Reshaping a nanobody against a PIN domain protein

A tryptophan in one of the target's helices marks this binding site, with leucines nearby and several acidic side chains around them. The target is a PIN domain-containing protein from Candidatus Roizmanbacteria, possibly just one domain of it, and the binder is a nanobody. Every structure and outcome here is computed, and none is measured.

Target: MKNTKKKIVVDSSVAVKWINSLDEDYLDKADKLIKDVQNSNIDLIMPELAKYEIGNALLNKQLSLEQLQTTLEDFYTLPISYFSEDKELSLSTAELAQKYQITYYDASFIALAAKLKASLITDNPKHQKKSIKEIEVFLLKDYR

Starting nanobody: EVQLVESGGGLVQAGGSLRLSCVASGINIKLARLAWYRQPPGNERDWVATILFDETGYADSVKGRFTVSRDNAKNTLYLQMNSLEPEDTATYYCWDRKNFIWGQGTLVTVSS

Backbone model:
Amino acid sequence: MKNTKKKIVVDSSVAVKWINSLDEDYLDKADKLIKDVQNSNIDLIMPELAKYEIGNALLNKQLSLEQLQTTLEDFYTLPISYFSEDKELSLSTAELAQKYQITYYDASFIALAAKLKASLITDNPKHQKKSIKEIEVFLLKDYR
Amino acid sequence: EVQLVESGGGLVQAGGSLRLSCVASGINIKLARLAWYRQPPGNERDWVATILFDETGYADSVKGRFTVSRDNAKNTLYLQMNSLEPEDTATYYCWDRKNFIWGQGTLVTVSS
Repeated sequence: MKNTKKKIVVDSSVAVKWINSLDEDYLDKADKLIKDVQNSNIDLIMPELAKYEIGNALLNKQLSLEQLQTTLEDFYTLPISYFSEDKELSLSTAELAQKYQITYYDASFIALAAKLKASLITDNPKHQKKSIKEIEVFLLKDYR
Repeated sequence: EVQLVESGGGLVQAGGSLRLSCVASGINIKLARLAWYRQPPGNERDWVATILFDETGYADSVKGRFTVSRDNAKNTLYLQMNSLEPEDTATYYCWDRKNFIWGQGTLVTVSS
């Protein structure tokens, strides 16, 4: 029997847990995602946009240059698969953004998850409340 | 080549204290995100505490009783465990997220 690996897209609210201060909630759940990739239980996925969001989030912290660069280096060692936007994905993103009255950025994560037949994990309850029909959306706190 | 070696485990009575050590080689712990986990008998590993730069984080079950710290000169991570309870009985591991490396573990047994 061959199991297809579960594909999970995470948004920036989850990803900041791997780079931010330790006063974030659900750090254990965020670390479990990384461990589950290590154990080949899941594929962890983000759009390329996430790289820029993470870099900018780090600039807003009071880090020395050494700490900033070390944190970026560490983030790039995480076993995450990145996907670039193309025309087809962009058109799907725009449709979802209007359908659910959300930003293009938020819709891009949903569109990517739908394209890859993945679920989305977020630490933002507003994203779960939209009752997205195209994919399953879970809160980080509920990740098992 | 990264290695983490825990020590300091043992048998202690409830209410007692114990200090665990995790000696690192092949990394600079000053810049590393290091964590303590514990695995109670027959259970999965549970997060205990994490240190990153000048920040620390703790699981709710150990807040106020456990303190994570490091000695950069000795490249060693510590876990000070006070007011120990039988529910703290577990094998304790240190973990380095960057290299995905676990130590071999040190057993802590807390008796009534």

Numbering runs sequentially along each chain, without an antibody scheme. CDR1, CDR2 and CDR3 are the nanobody's binding loops. All mutations are in the nanobody, and each design is built on and compared with the working design, the best so far.

What happens with Thr50Ser and Gly57Trp in CDR2, plus Arg97Tyr in CDR3? Predicted binding is weaker. Thr50 originally rests on target Leu22, which Gly57 grazes, while Arg97 lies against target Trp18 and Leu78 and hydrogen-bonds to the Trp18 backbone. The variant cannot be placed reliably, so its new contacts are unknown.

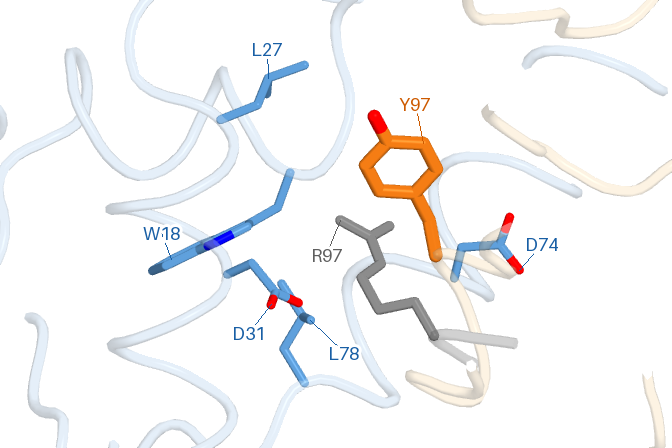
Arg97Tyr near target Trp18 and Leu78, with the old side chain gray, the new one orange and target residues blue. The close-ups each come from a single predicted structure, whose polar contacts are dashed; the text goes by what most predictions agree on, which may be fewer bonds.

How does Leu31Pro in CDR1 fare with Ile51Leu and Thr56Ile in CDR2? The set is predicted to be harmful, leaving the binding position uncertain. Leu31 normally meets target Glu66, while the other two only brush target Leu22. Proline restricts the backbone and might distort the loop.

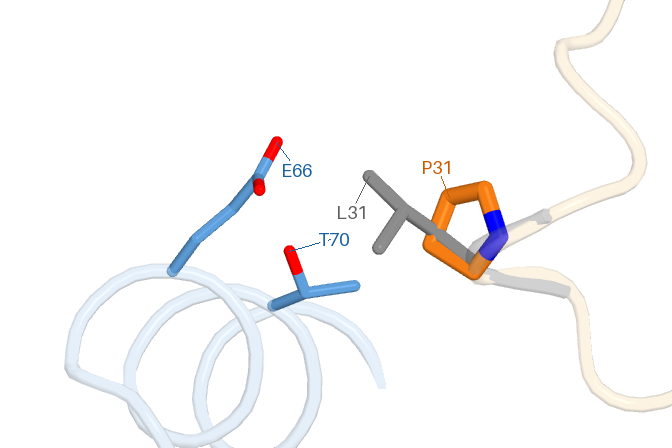
Leu31Pro, overlaid on the earlier pose, near target Glu66 and Thr70.

What about Leu52Val and Phe53Leu in CDR2, with Trp95Asn in CDR3? Predicted binding is reduced, and no dependable arrangement emerges. The original side chains cover target Leu22, Leu63 and Gln67, and Asp31 and Lys35, respectively. All three replacements are smaller and probably bury less surface.

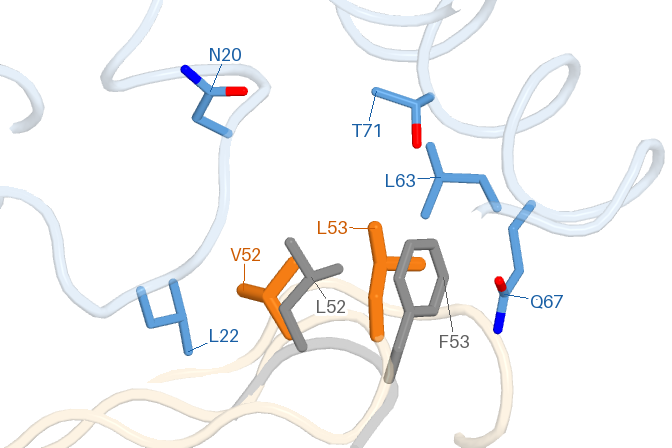
Leu52Val and Phe53Leu, overlaid on the earlier pose, near target Leu22, Leu63 and Gln67.

Where do Thr50Met, Glu55Leu and Phe100Ser lead? They give weaker predicted binding, with the placement unresolved. Like Thr50, Glu55 touches target Leu22, but it also hydrogen-bonds to that residue's backbone, which a leucine side chain cannot do. In CDR3, serine replaces a ring covering target Ile34, Gln38 and Pro79.

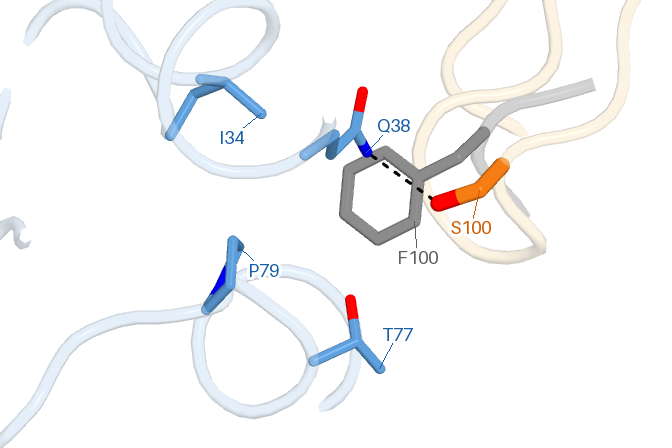
Phe100Ser near target Ile34, Gln38 and Pro79.

How do Leu31Ser and Lys98Arg compare? This pair is predicted to be harmful. Lys98, in CDR3, forms a salt bridge with target Asp74, and arginine keeps the charge. The shorter serine may fall short of target Glu66, though the modelled complex is too uncertain to tell.

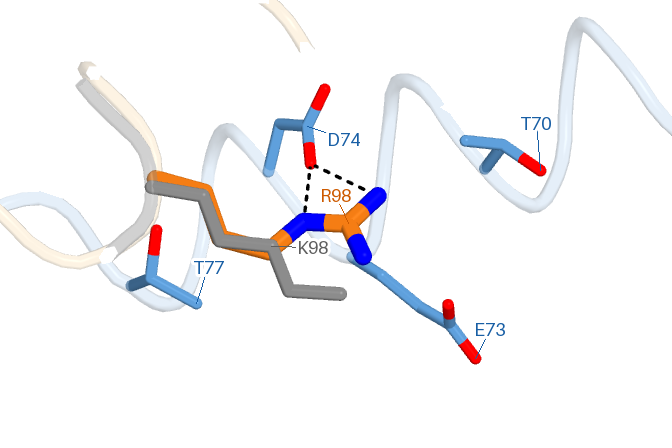
Lys98Arg near target Asp74 and Thr77.

What follows from Ile51Met, Leu52Glu and Phe53Thr, all in CDR2? Predicted binding is reduced, with no clear docking position. A charge replaces the leucine beside target Leu22, and a small polar group replaces the ring against target Leu63. Either could spoil a hydrophobic contact.

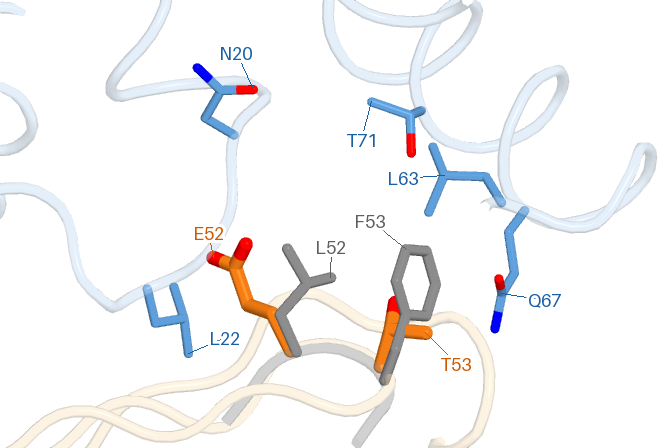
Leu52Glu and Phe53Thr, overlaid on the earlier pose, near target Leu22 and Leu63.

What is the effect of Arg33Ala, Ile51Val and Phe53Tyr? Predicted binding is weaker, and the fit becomes doubtful. Arg33, in CDR1, hydrogen-bonds to the backbone of target Lys17 and Trp18 and pairs with target Asp31. Alanine can do neither, although the added hydroxyl at position 53 may also matter.

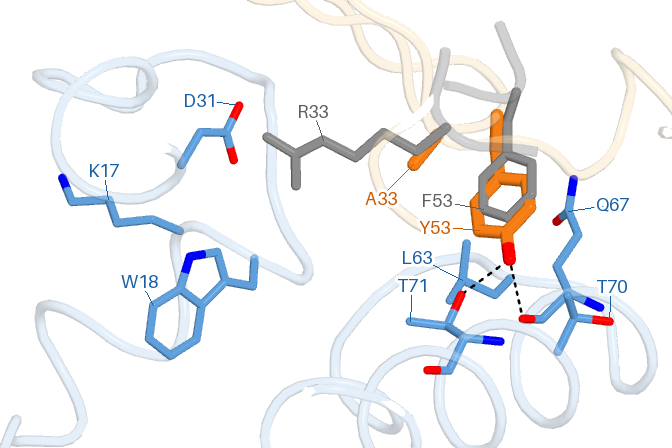
Arg33Ala and Phe53Tyr with target Lys17, Trp18, Asp31 and Leu63.

Now suppose Leu31Glu, Arg33Tyr and Thr56Ser come together? The combination is predicted to be harmful, and yields no trustworthy complex. Tyrosine cannot reproduce the salt bridge to target Asp31, and the new glutamate might be repelled by target Glu66.

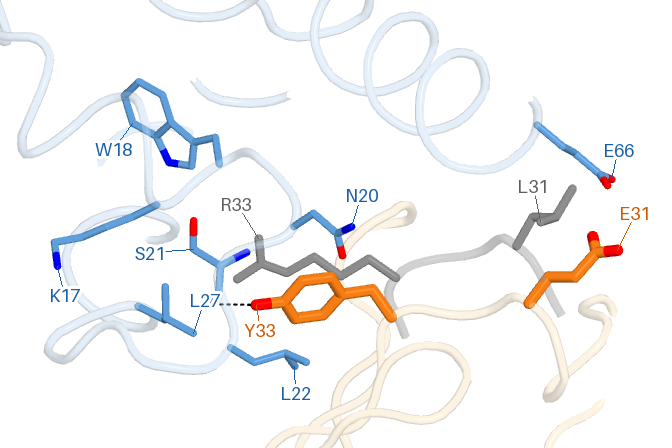
Leu31Glu and Arg33Tyr near target Trp18 and Glu66.

What do Thr50Val and Phe53Val do? They reduce predicted binding and leave the orientation unsettled. Valine keeps threonine's shape beside target Leu22 but lacks its hydroxyl. At position 53 it probably cannot span target Leu63 and Gln67 as the ring does.

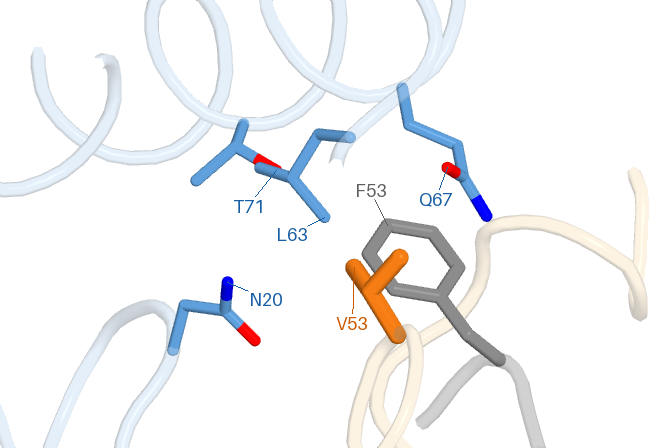
Phe53Val near target Leu63 and Gln67.

And Glu55Lys, Gly57Ala and Phe100Lys? Predicted binding is essentially unchanged. Lys55 and Ala57 both lie on target Leu22, but the backbone bond from position 55 disappears and Lys100 finds no lasting partner. The nanobody shifts, and Arg33 loses its backbone bonds while Lys30 gains a salt bridge to target Glu66. Gains and losses seem to cancel, and the starting sequence remains the working design.

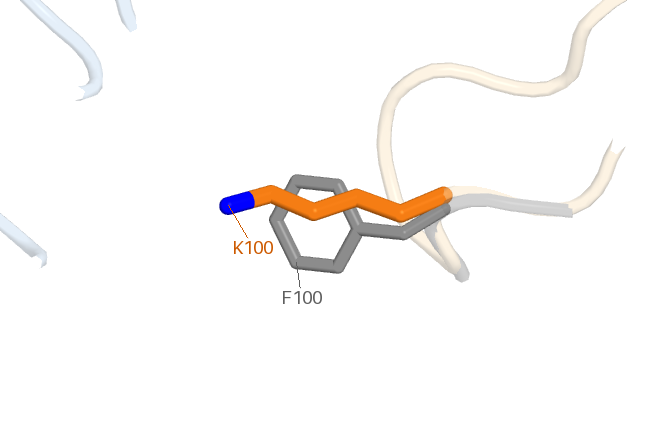
Phe100Lys, with the old binder overlaid on the new pose and no target residue close enough to draw.

What if the mutations are just Glu55Lys and Phe100Ala? The pair is predicted to be harmless, but brings no gain and is not kept. Lys55 again touches target Leu22, and Ala100 makes no stable contact. In the framework, Tyr37 gains a hydrogen bond to target Asp31 and Trp47 reaches target Leu27, though some packing on target Lys35 is lost. The ring at position 100 appears dispensable here.

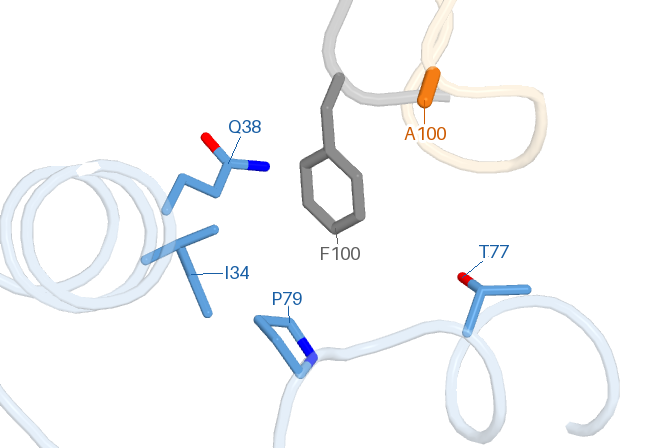
Phe100Ala near target Ile34, Gln38 and Pro79.

How does a design with Leu31Phe, Thr50Lys and Phe53Leu perform? Its predicted binding is weaker, and its placement unreliable. It introduces a rigid ring near target Glu66, adds a long charged chain near target Leu22 and removes the ring beside target Leu63. Their effects cannot be separated.

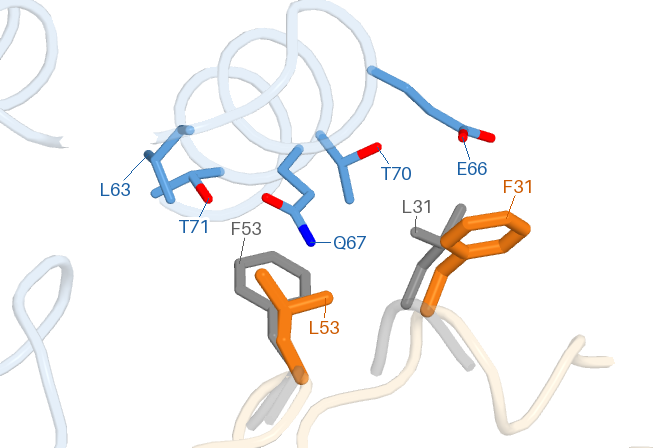
Leu31Phe and Phe53Leu, overlaid on the earlier pose, near target Leu63, Glu66 and Gln67.

What comes of Arg33Val, Phe53Glu and Phe100Leu? Together they are predicted to be harmful, with no convincing bound arrangement. Since position 100 can tolerate alanine or lysine, suspicion falls on losing the polar bonds of Arg33 or putting a charge beside target Leu63.

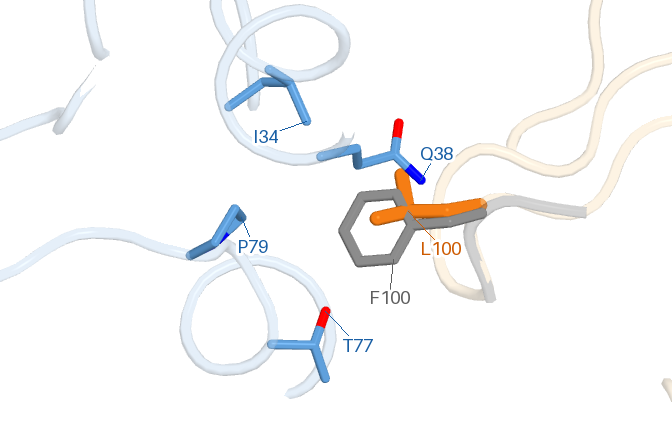
Phe100Leu, overlaid on the earlier pose, near target Ile34 and Gln38.

What about Leu31His, Phe53Lys and Thr56Asn? Predicted binding is reduced, and the new contacts cannot be read with confidence. Two hydrophobic side chains, facing target Glu66 and Leu63, become polar or charged, which may cost close packing.

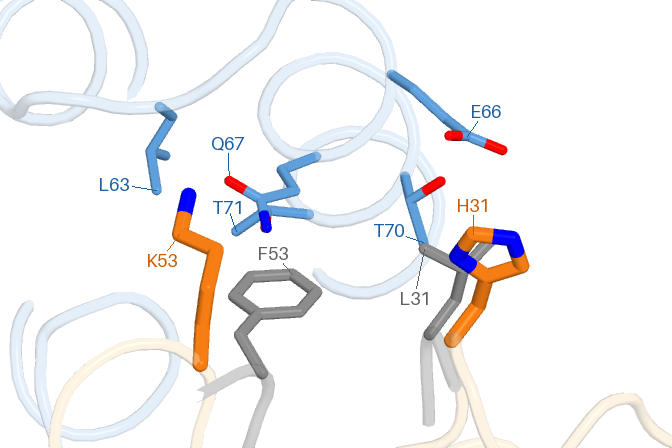
Leu31His and Phe53Lys, overlaid on the earlier pose, near target Leu63 and Glu66.

Where do Leu31Met, Leu52Gln and Lys98Phe take the design? Predicted binding is improved, and this becomes the working design. Flexible Met31 extends beyond target Glu66 to Gln67 and Thr70. Gln52 trades contact with target Leu22 for hydrogen bonds to the backbone of Ile19 and Ser21. Phe98 gives up the salt bridge but lies against target Asp74 and Leu78. As the nanobody shifts, Arg33 leaves its backbone partners and pairs with target Asp74, while Lys30 pairs with target Glu66. Broader packing may contribute, but no single mutation can take the credit.

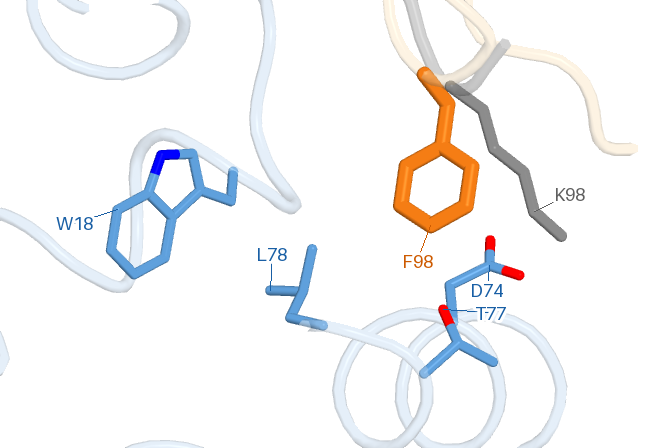
Lys98Phe near target Asp74 and Leu78, with the old binder overlaid on the new pose.

What do Gly57Ser and Tyr58Pro do in CDR2? They are predicted to be helpful, and both are carried forward. Their own contacts do not explain this: position 57 still only skims target Leu22, and position 58 has no consistent partner before or after. Elsewhere, Arg33 gains packing and a backbone bond at target Ile19, and Gln52 settles against target Leu22. A change in loop shape may be responsible.

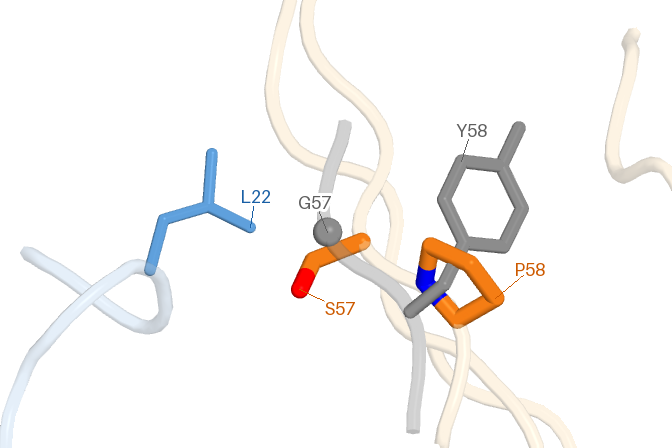
Gly57Ser and Tyr58Pro near target Leu22.

How do Lys30Glu, Ser57Lys and Arg97His fare? Predicted binding is stronger, and all three join the working design. Glu30 loses the salt bridge to target Glu66. Lys57, however, reaches along target Ser21 and Leu27, hydrogen-bonds to the Glu24 backbone and pairs with Asp25, plausibly suiting this acidic loop. Arg97 had come to bond with target Lys17, Ser21 and Asp31; the shorter His97 rests on Trp18 and hydrogen-bonds to Asp31. The nanobody moves again, and Arg33 leaves target Ile19 and Asp74 to regain the Lys17 and Trp18 backbone.

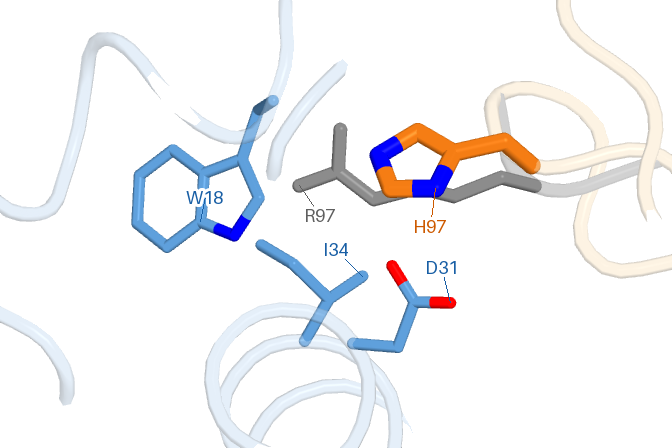
Arg97His near target Trp18 and Asp31, with the old binder overlaid on the new pose.

What happens with Met31Ser and Lys57Gln? Predicted binding is weaker, so neither is kept. Where methionine covers target Glu66, Gln67 and Thr70, serine only brushes Thr70 and Asp74. Gln57 still lies along target Ser21 and Leu27 and finds the Asp23 backbone, but loses the Glu24 bond and the Asp25 salt bridge. Glu55 also loses a hydrogen bond to target Ser21. Both reach and charge may matter.

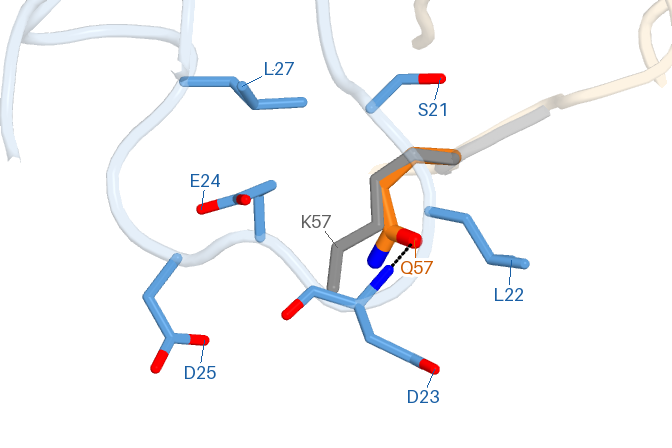
Lys57Gln near target Ser21, Asp23, Asp25 and Leu27.

The best design overall therefore carries Lys30Glu, Leu31Met, Leu52Gln, Gly57Lys, Tyr58Pro, Arg97His and Lys98Phe. Its predicted binding is far stronger than that of the start, although confidence in the modelled interface is only moderate.

Final nanobody: EVQLVESGGGLVQAGGSLRLSCVASGINIEMARLAWYRQPPGNERDWVATIQFDETKPADSVKGRFTVSRDNAKNTLYLQMNSLEPEDTATYYCWDHFNFIWGQGTLVTVSS

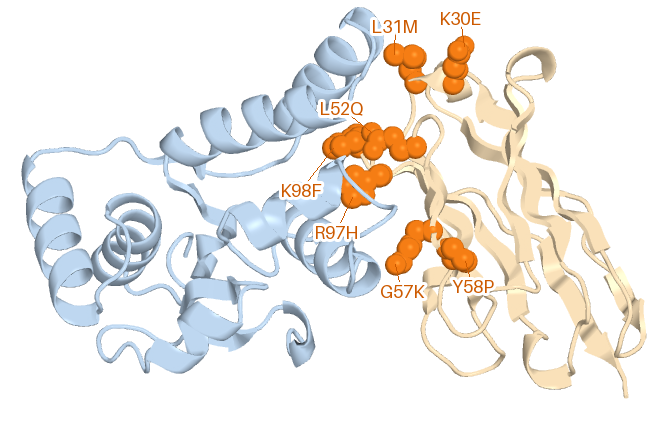
The final complex, with the target pale blue, the binder pale orange and changed side chains as orange spheres.

What does this target want from a binder? Because mutations always come in groups, the lessons about single positions are inferences. Around target Trp18, the predictions favor Arg33 bonding to exposed backbone, His97 linking Trp18 and Asp31, and a ring at position 98 against Asp74 and Leu78. At the target's acidic loop they favor a long, positive side chain at position 57. Along target Leu63 to Thr70 they favor Phe53 and a long, flexible, nonpolar residue at position 31. Tyr37, Trp47, Trp95 and Trp102 supply aromatic contacts from target Leu27 to Lys35.

Positions 55 and 100 look more forgiving, at least in the starting design. The predictions argue against replacing Arg33, Thr50 or Phe53, and against serine at position 31, since every design with one of those mutations has weaker predicted binding.